User: Here are a bacterial RNA 2',3'-cyclic phosphodiesterase and a 63-residue minibinder.

Target: MREEWRLFAAIPVPDDVRQRVAAAIAHLQARGYRAKWVDPEATHLTVKFFGSVATDSLPDLTRALRKSVTGLARFELQVHGAGAFPHPLRPRVLWLGIDGETAPLAQLVEQVERSAGSFAEKTDERPFHPHLTLARVRPEDLATLRALPQELERLARLPPLPFTVDRLTLYRSELFRSGPRYTIIEEFLLR

Starting binder: MLSYKEAKSLLKKLMRELQRTKDPRERRRIERELDFLSLFIAAYASGDEEIEQMFREYLAENQ

Modelled complex:
Amino acid sequence: MREEWRLFAAIPVPDDVRQRVAAAIAHLQARGYRAKWVDPEATHLTVKFFGSVATDSLPDLTRALRKSVTGLARFELQVHGAGAFPHPLRPRVLWLGIDGETAPLAQLVEQVERSAGSFAEKTDERPFHPHLTLARVRPEDLATLRALPQELERLARLPPLPFTVDRLTLYRSELFRSGPRYTIIEEFLLR
Amino acid sequence: MLSYKEAKSLLKKLMRELQRTKDPRERRRIERELDFLSLFIAAYASGDEEIEQMFREYLAENQ
């Protein structure tokens, strides 16, 4: 292998969902919470993280992803809920939840794993927990998060915000001190 | 190898155990296990490269 890229497949979200993410981040920042906040413009719903993939394998990966969405109709999800991985009392990732038509979503996730899972660094069958990342918690940020469960409960009570899933997008991820940069490699439209 | 389901279960168990534990030495032991589990689970659940990097750095520092 000569050159490798860090790749993931995700569902992009519309502008009103990105605005919901931005508002949630601004709310937490105003409360004095510190974390590595995501760029709301980079918001996405991750379906599969591949890790390092040889660029020579991109044609085969692209073909596998195209197969994974073939025959799938568009469906609706909604932004609803909030939480933290692994737990609000031990937070490392803060997130907004996703519900709605979860059966089609699970089908998409399963088809991606079946068709393209062999390209990933890890081949595991973790439960899919759809989410939109708000923040990554660094060790030095933990002390600022003492009332986090209450704030997450407040975010979880926000009205559901629906959006249409009409594509799966393959991204390249590059990490910089200022944050990650995502480049669209290819998009795969649902019917 | 520790599965995601087993790690989640162990995290909850240790969080409950920490609530009942008063001995400072035992609390520190439980906290170290919780730190490991927290990063492992977050990396696994999120599929997030930056959290995975934090976990790799944690492992390197605690060998």

How does the binder sit?

Expert: Its first helix lies against the target's Pro86–Arg90 loop, its second runs past target Arg90, Arg92 and Phe85, and a short loop and third helix reach target Arg136, Phe49 and Arg6. All structures and binding outcomes here are computed predictions, not measurements.

User: Binder loop residue Gly47 grazes target Phe49 and Arg126. What does Gly47→Met do?

Expert: It is predicted to destabilize the complex greatly. No reliable pose emerges, so contacts cannot explain why.

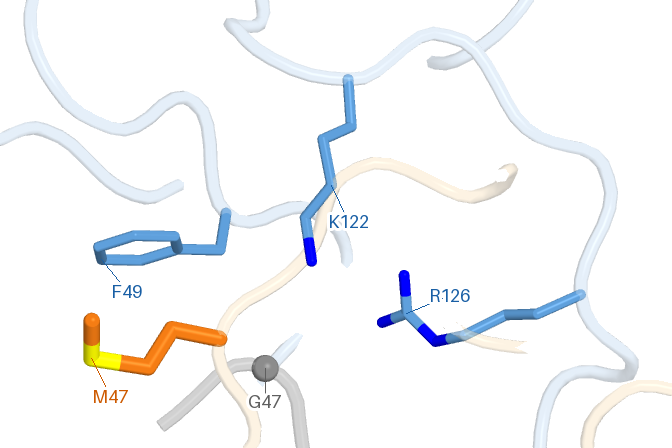
Gly47→Met overlaid on the parent's pose near Phe49, Lys122 and Arg126, with the old side chain gray, the new one orange and target residues blue. Only one of the repeated predictions is pictured each time, with dashes for its possible hydrogen bonds; the text follows the consensus of the predictions, so the two can differ.

User: Glu49, in helix 3, packs against target Arg6, Phe49 and Leu175 and forms a salt bridge with Arg6. What about Glu49→Val?

Expert: This variant is predicted to destabilize the complex. Valine keeps only Phe49, probably lacking the reach and charge for the rest.

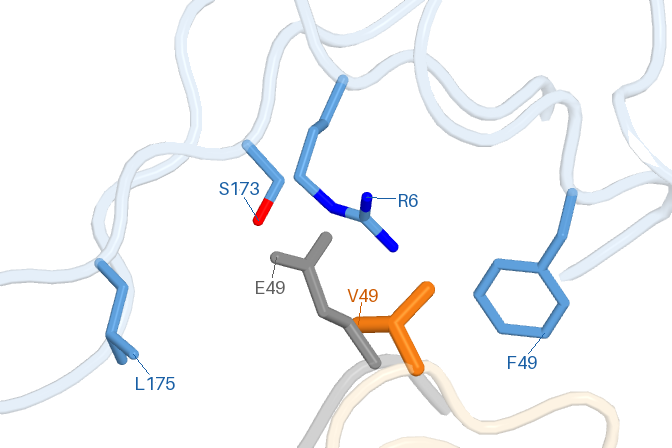
Glu49→Val beside target Arg6, Phe49 and Leu175.

User: Glu31, in helix 2, pairs with target Arg90. And Glu31→Arg?

Expert: The prediction is a less stable complex. Arginine only brushes Arg90, and the lost charge pairing likely outweighs a new hydrogen bond from binder Glu49 to target Ser173.

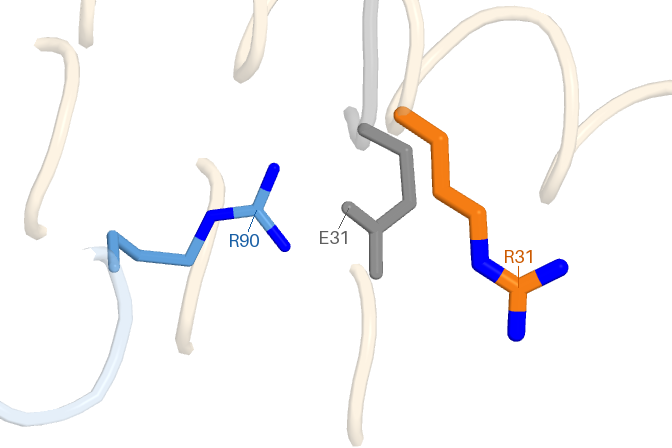
Glu31→Arg beside target Arg90.

User: Does Glu31→Lys differ at that salt bridge?

Expert: It too is predicted to destabilize the complex. Lysine finds no lasting partner, and despite contacts gained elsewhere, both results suggest that Arg90 favors an opposite charge here.

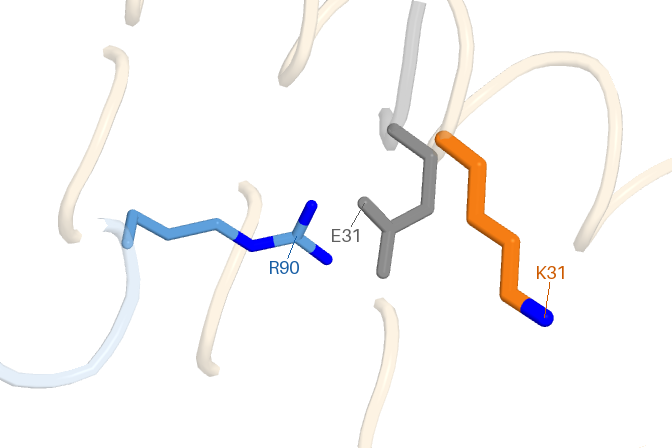
Glu31→Lys beside target Arg90.

User: What about Gly47→Ala, where glycine skims target Phe49 and Arg126?

Expert: Predicted stability is essentially unchanged, and Gly47 stays. Alanine adds a faint touch on target Thr46, apparently too little to matter.

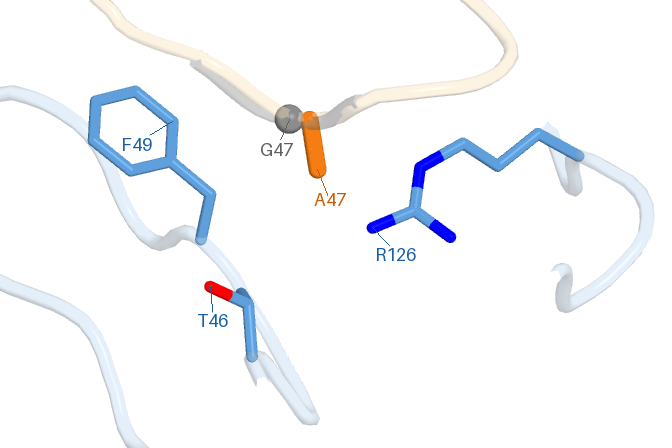
Gly47→Ala near target Thr46, Phe49 and Arg126.

User: Glu50, in helix 3, bridges to target Lys36 and Arg136 and packs against Arg136, Leu175 and Pro180. What happens with Glu50→Ile?

Expert: The complex is predicted to be about as stable, so Glu50 stays. Isoleucine loses both salt bridges but keeps all the packing, suggesting that nonpolar contact can compensate for charge here.

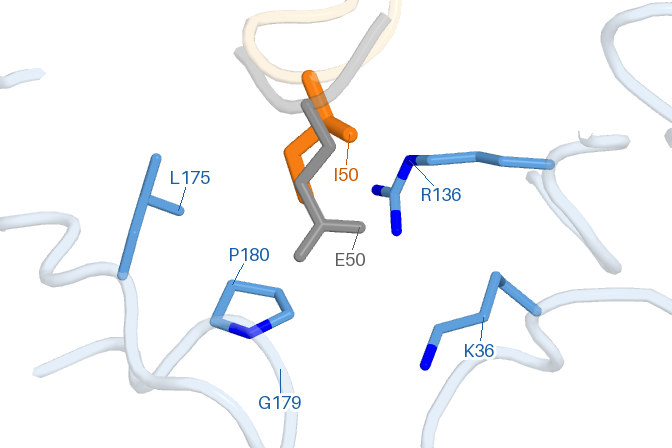
Glu50→Ile among target Lys36, Arg136, Leu175 and Pro180.

User: And Glu50→Asp, starting from those same contacts?

Expert: That is predicted to destabilize the complex substantially. Aspartate holds Arg136 but loses Lys36, Leu175 and Pro180. One carbon shorter, it probably cannot span the site.

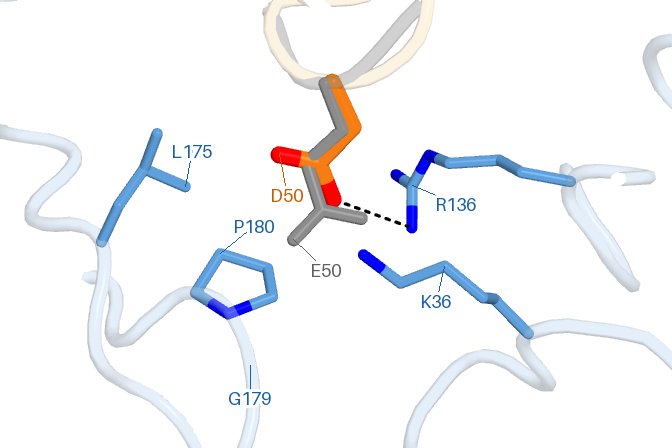
Glu50→Asp among target Lys36, Arg136, Leu175 and Pro180.

User: Leu39, in helix 2, rests against target Arg92. How does Leu39→Glu fare?

Expert: It is predicted to destabilize the complex. A salt bridge to Arg92 forms, but binder Ala42 and Ser46 lose their packing against target Phe85. The lost packing seems worth more than the charge pair.

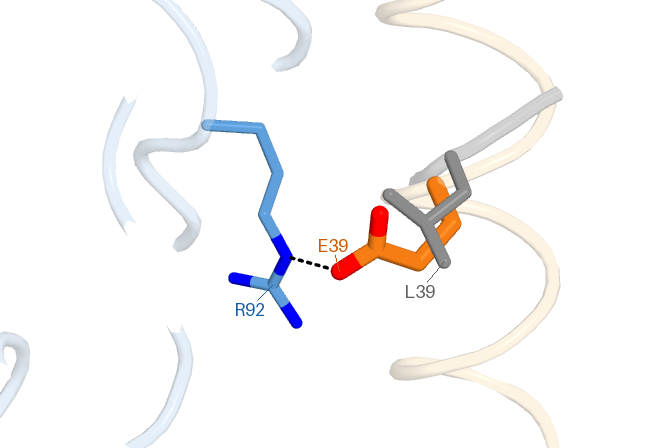
Leu39→Glu beside target Arg92.

User: Met54, in helix 3, lightly touches target Val137, Arg138 and Pro139. What of Met54→Arg?

Expert: This replacement is predicted to stabilize the complex and joins the parent sequence. Arginine only grazes Val137 and Arg138, while binder Glu50 loses target Leu175, so the contacts leave the gain unexplained.

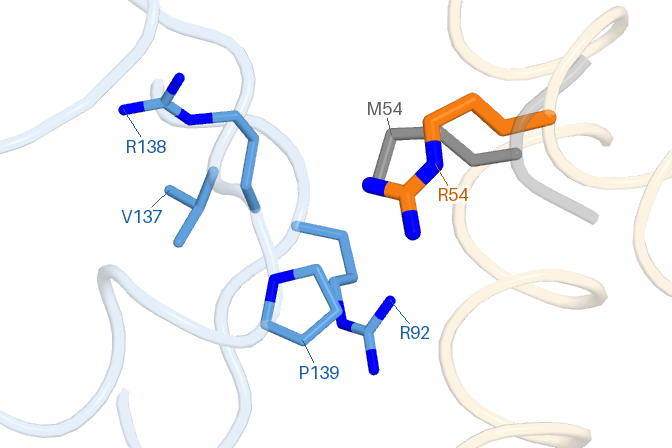
Met54→Arg near target Val137, Arg138 and Pro139.

User: From that light contact with target Val137 and Arg138, what does Arg54→Leu do?

Expert: A large destabilization is predicted, and Arg54 stays. Leucine makes no persistent contact. Methionine and arginine are both longer, so reach may matter.

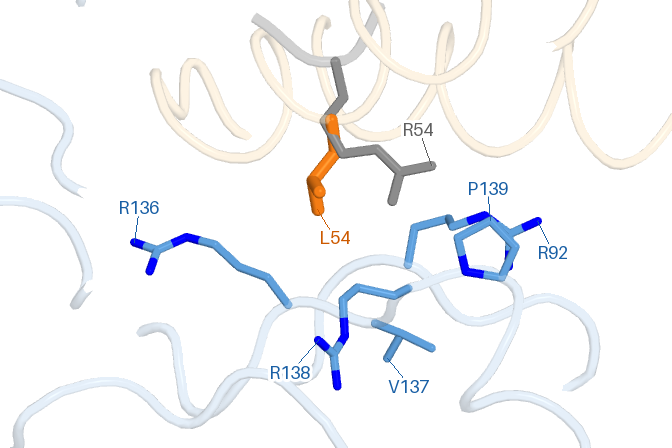
Arg54→Leu near target Val137 and Arg138.

User: Asp35, in helix 2, forms salt bridges with target Arg90 and Arg92. What about Asp35→Glu?

Expert: It is predicted to destabilize the complex. Glutamate pairs only with Arg92, so the shorter acid probably sits better between the two arginines.

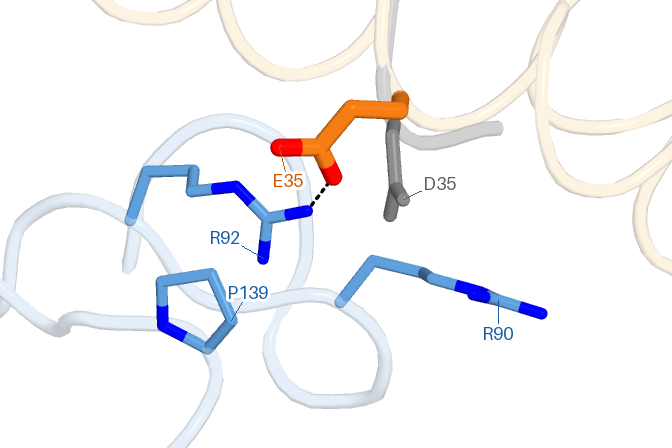
Asp35→Glu beside target Arg90 and Arg92.

User: Ile51, in helix 3, packs against target Val93 and Arg136. And Ile51→Arg?

Expert: The predicted complex is far less stable. Arginine loses Val93 and brings positive charge against Arg136. The pose shifts, and binder Glu49 loses its salt bridge to target Arg6. Repulsion and lost nonpolar packing are plausible causes.

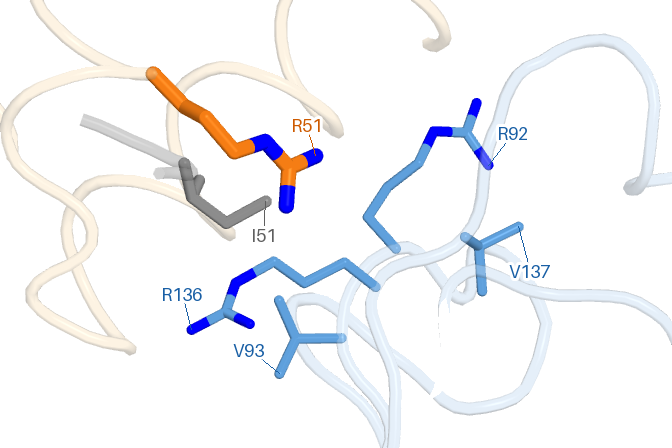
Ile51→Arg near target Val93 and Arg136.

User: Ser38, in helix 2, sits against target Pro86 and Arg92. What does Ser38→Glu give?

Expert: It is predicted to destabilize the complex. Glutamate keeps Pro86 and forms salt bridges with target Arg90 and Arg92, so the contacts offer no clear explanation. It may crowd arginines already paired with the binder's acids.

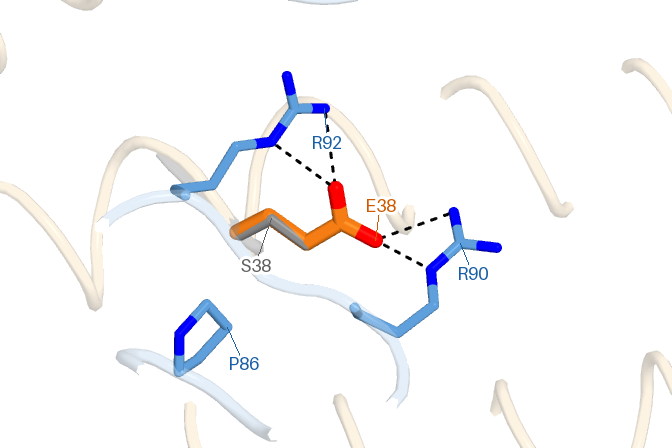
Ser38→Glu among target Pro86, Arg90 and Arg92.

User: Gly47 still grazes target Phe49 and Arg126. What does Gly47→Met do in the current parent sequence?

Expert: Here it is predicted to stabilize the complex, and it is carried forward. Methionine packs against target Thr46, Val47, Phe49 and Phe128, plausibly filling a largely nonpolar patch, and binder Tyr4 gains a hydrogen bond to target His129. Only binder Arg54 distinguishes this from the earlier Met47 variant, so the outcome appears to depend on context, though the contacts don't show how.

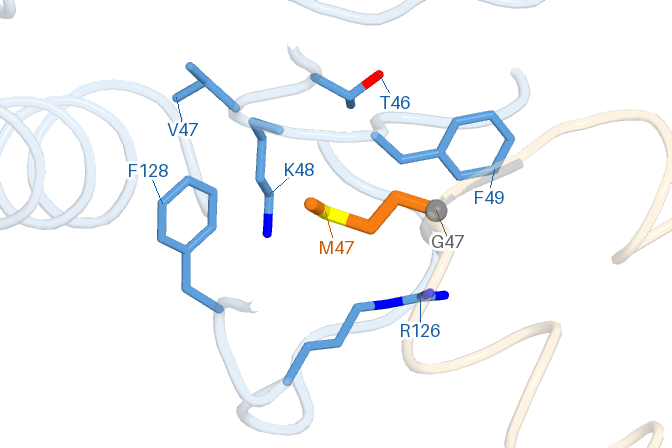
Gly47→Met among target Thr46, Val47, Phe49 and Phe128.

User: Glu50 now packs against and pairs with target Lys36 and Arg136. What about Glu50→Asp here?

Expert: Again it is predicted to destabilize the complex, though less severely. Aspartate pairs with Lys36 and merely packs against Arg136. In both settings it manages only one bridge, consistent with insufficient reach.

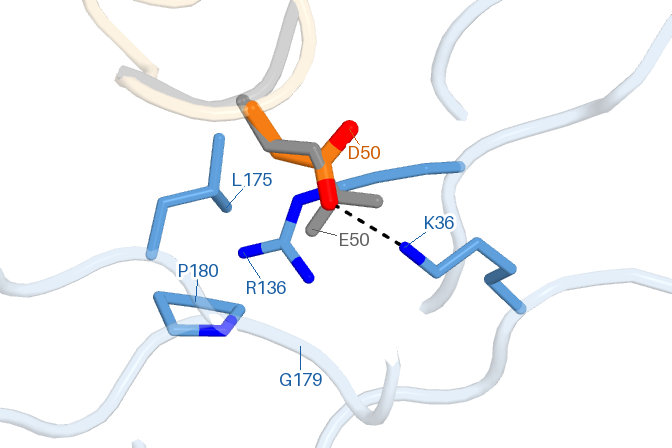
Glu50→Asp near target Lys36 and Arg136.

User: Tyr44, in helix 2, packs against target Asp124 and Arg126, and its backbone hydrogen-bonds to Arg126. How does Tyr44→Arg fare?

Expert: The replacement is predicted to stabilize the complex and enters the parent sequence. Arginine loses that hydrogen bond but keeps both packing contacts and adds a salt bridge to Asp124, the likely source of the gain.

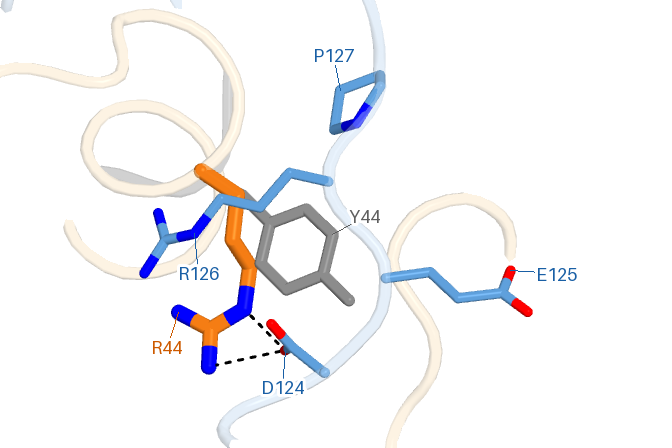
Tyr44→Arg beside target Asp124 and Arg126.

User: What about Asp35→Arg, where aspartate pairs with target Arg90 and Arg92?

Expert: This is predicted to destabilize the complex sharply, and no dependable pose is found. Presumably repulsion replaces the attraction to both arginines.

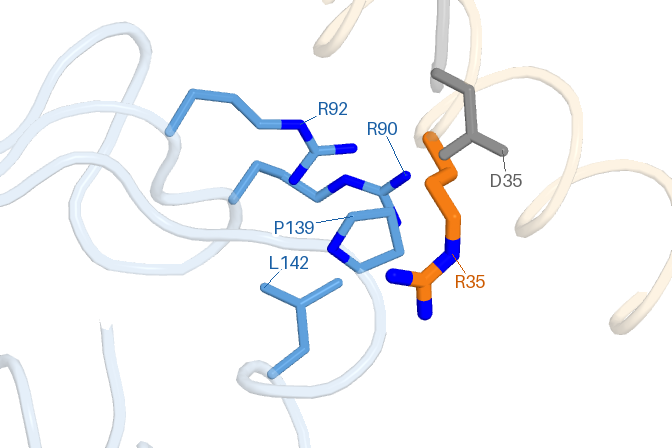
Asp35→Arg overlaid on the parent's pose near target Arg90 and Arg92.

User: And Ser38→Met, where serine contacts target Pro86 and Arg92?

Expert: The model predicts a destabilized complex. Methionine adds packing against target Arg90, but binder Leu34 loses that arginine and binder Asp35 loses both salt bridges. Together with the glutamate result, this suggests little room for bulk.

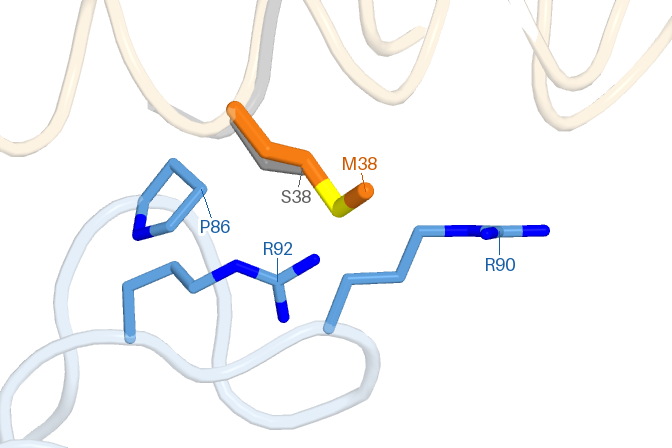
Ser38→Met among target Pro86, Arg90 and Arg92.

User: Which design comes out best overall?

Expert: The one combining Met54→Arg, Gly47→Met and Tyr44→Arg. It is predicted to form a much more stable complex than the starting binder, with a confidently modelled interface in which binder Arg54 hydrogen-bonds to the backbone of target Val137.

Final binder: MLSYKEAKSLLKKLMRELQRTKDPRERRRIERELDFLSLFIAARASMDEEIEQRFREYLAENQ

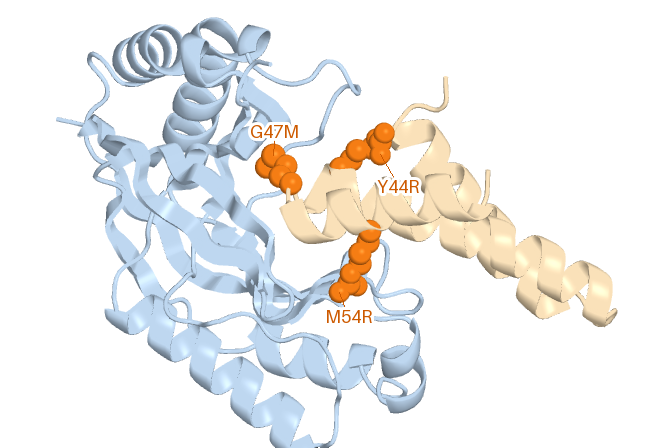
The whole final complex, with the target pale blue, the binder pale orange and side chains that differ from the start as orange spheres.

User: What does this target want from a binder?

Expert: The predictions favor acids at particular spots on its arginine-rich face: binder Glu31 for target Arg90, Asp35 for Arg90 and Arg92, and Glu49 for Arg6. Binder position 50 favors glutamate over aspartate beside target Lys36 and Arg136, although isoleucine does as well in the starting design.

Nonpolar packing matters too, with binder Leu39 against target Arg92, Ile51 against Val93 and Arg136, and Met47 against Phe49 and Phe128, the last favored only with binder Arg54 present. Arginine suits binder position 44, opposite target Asp124, and position 54, near target Val137.

The predictions argue against positive charge at binder positions 31, 35 and 51, a longer acid at 35, bulk at 38, and shorter side chains at 49 and 54. An extra salt bridge is not enough by itself, since glutamate at 38 or 39 gains charge pairing yet lowers predicted stability.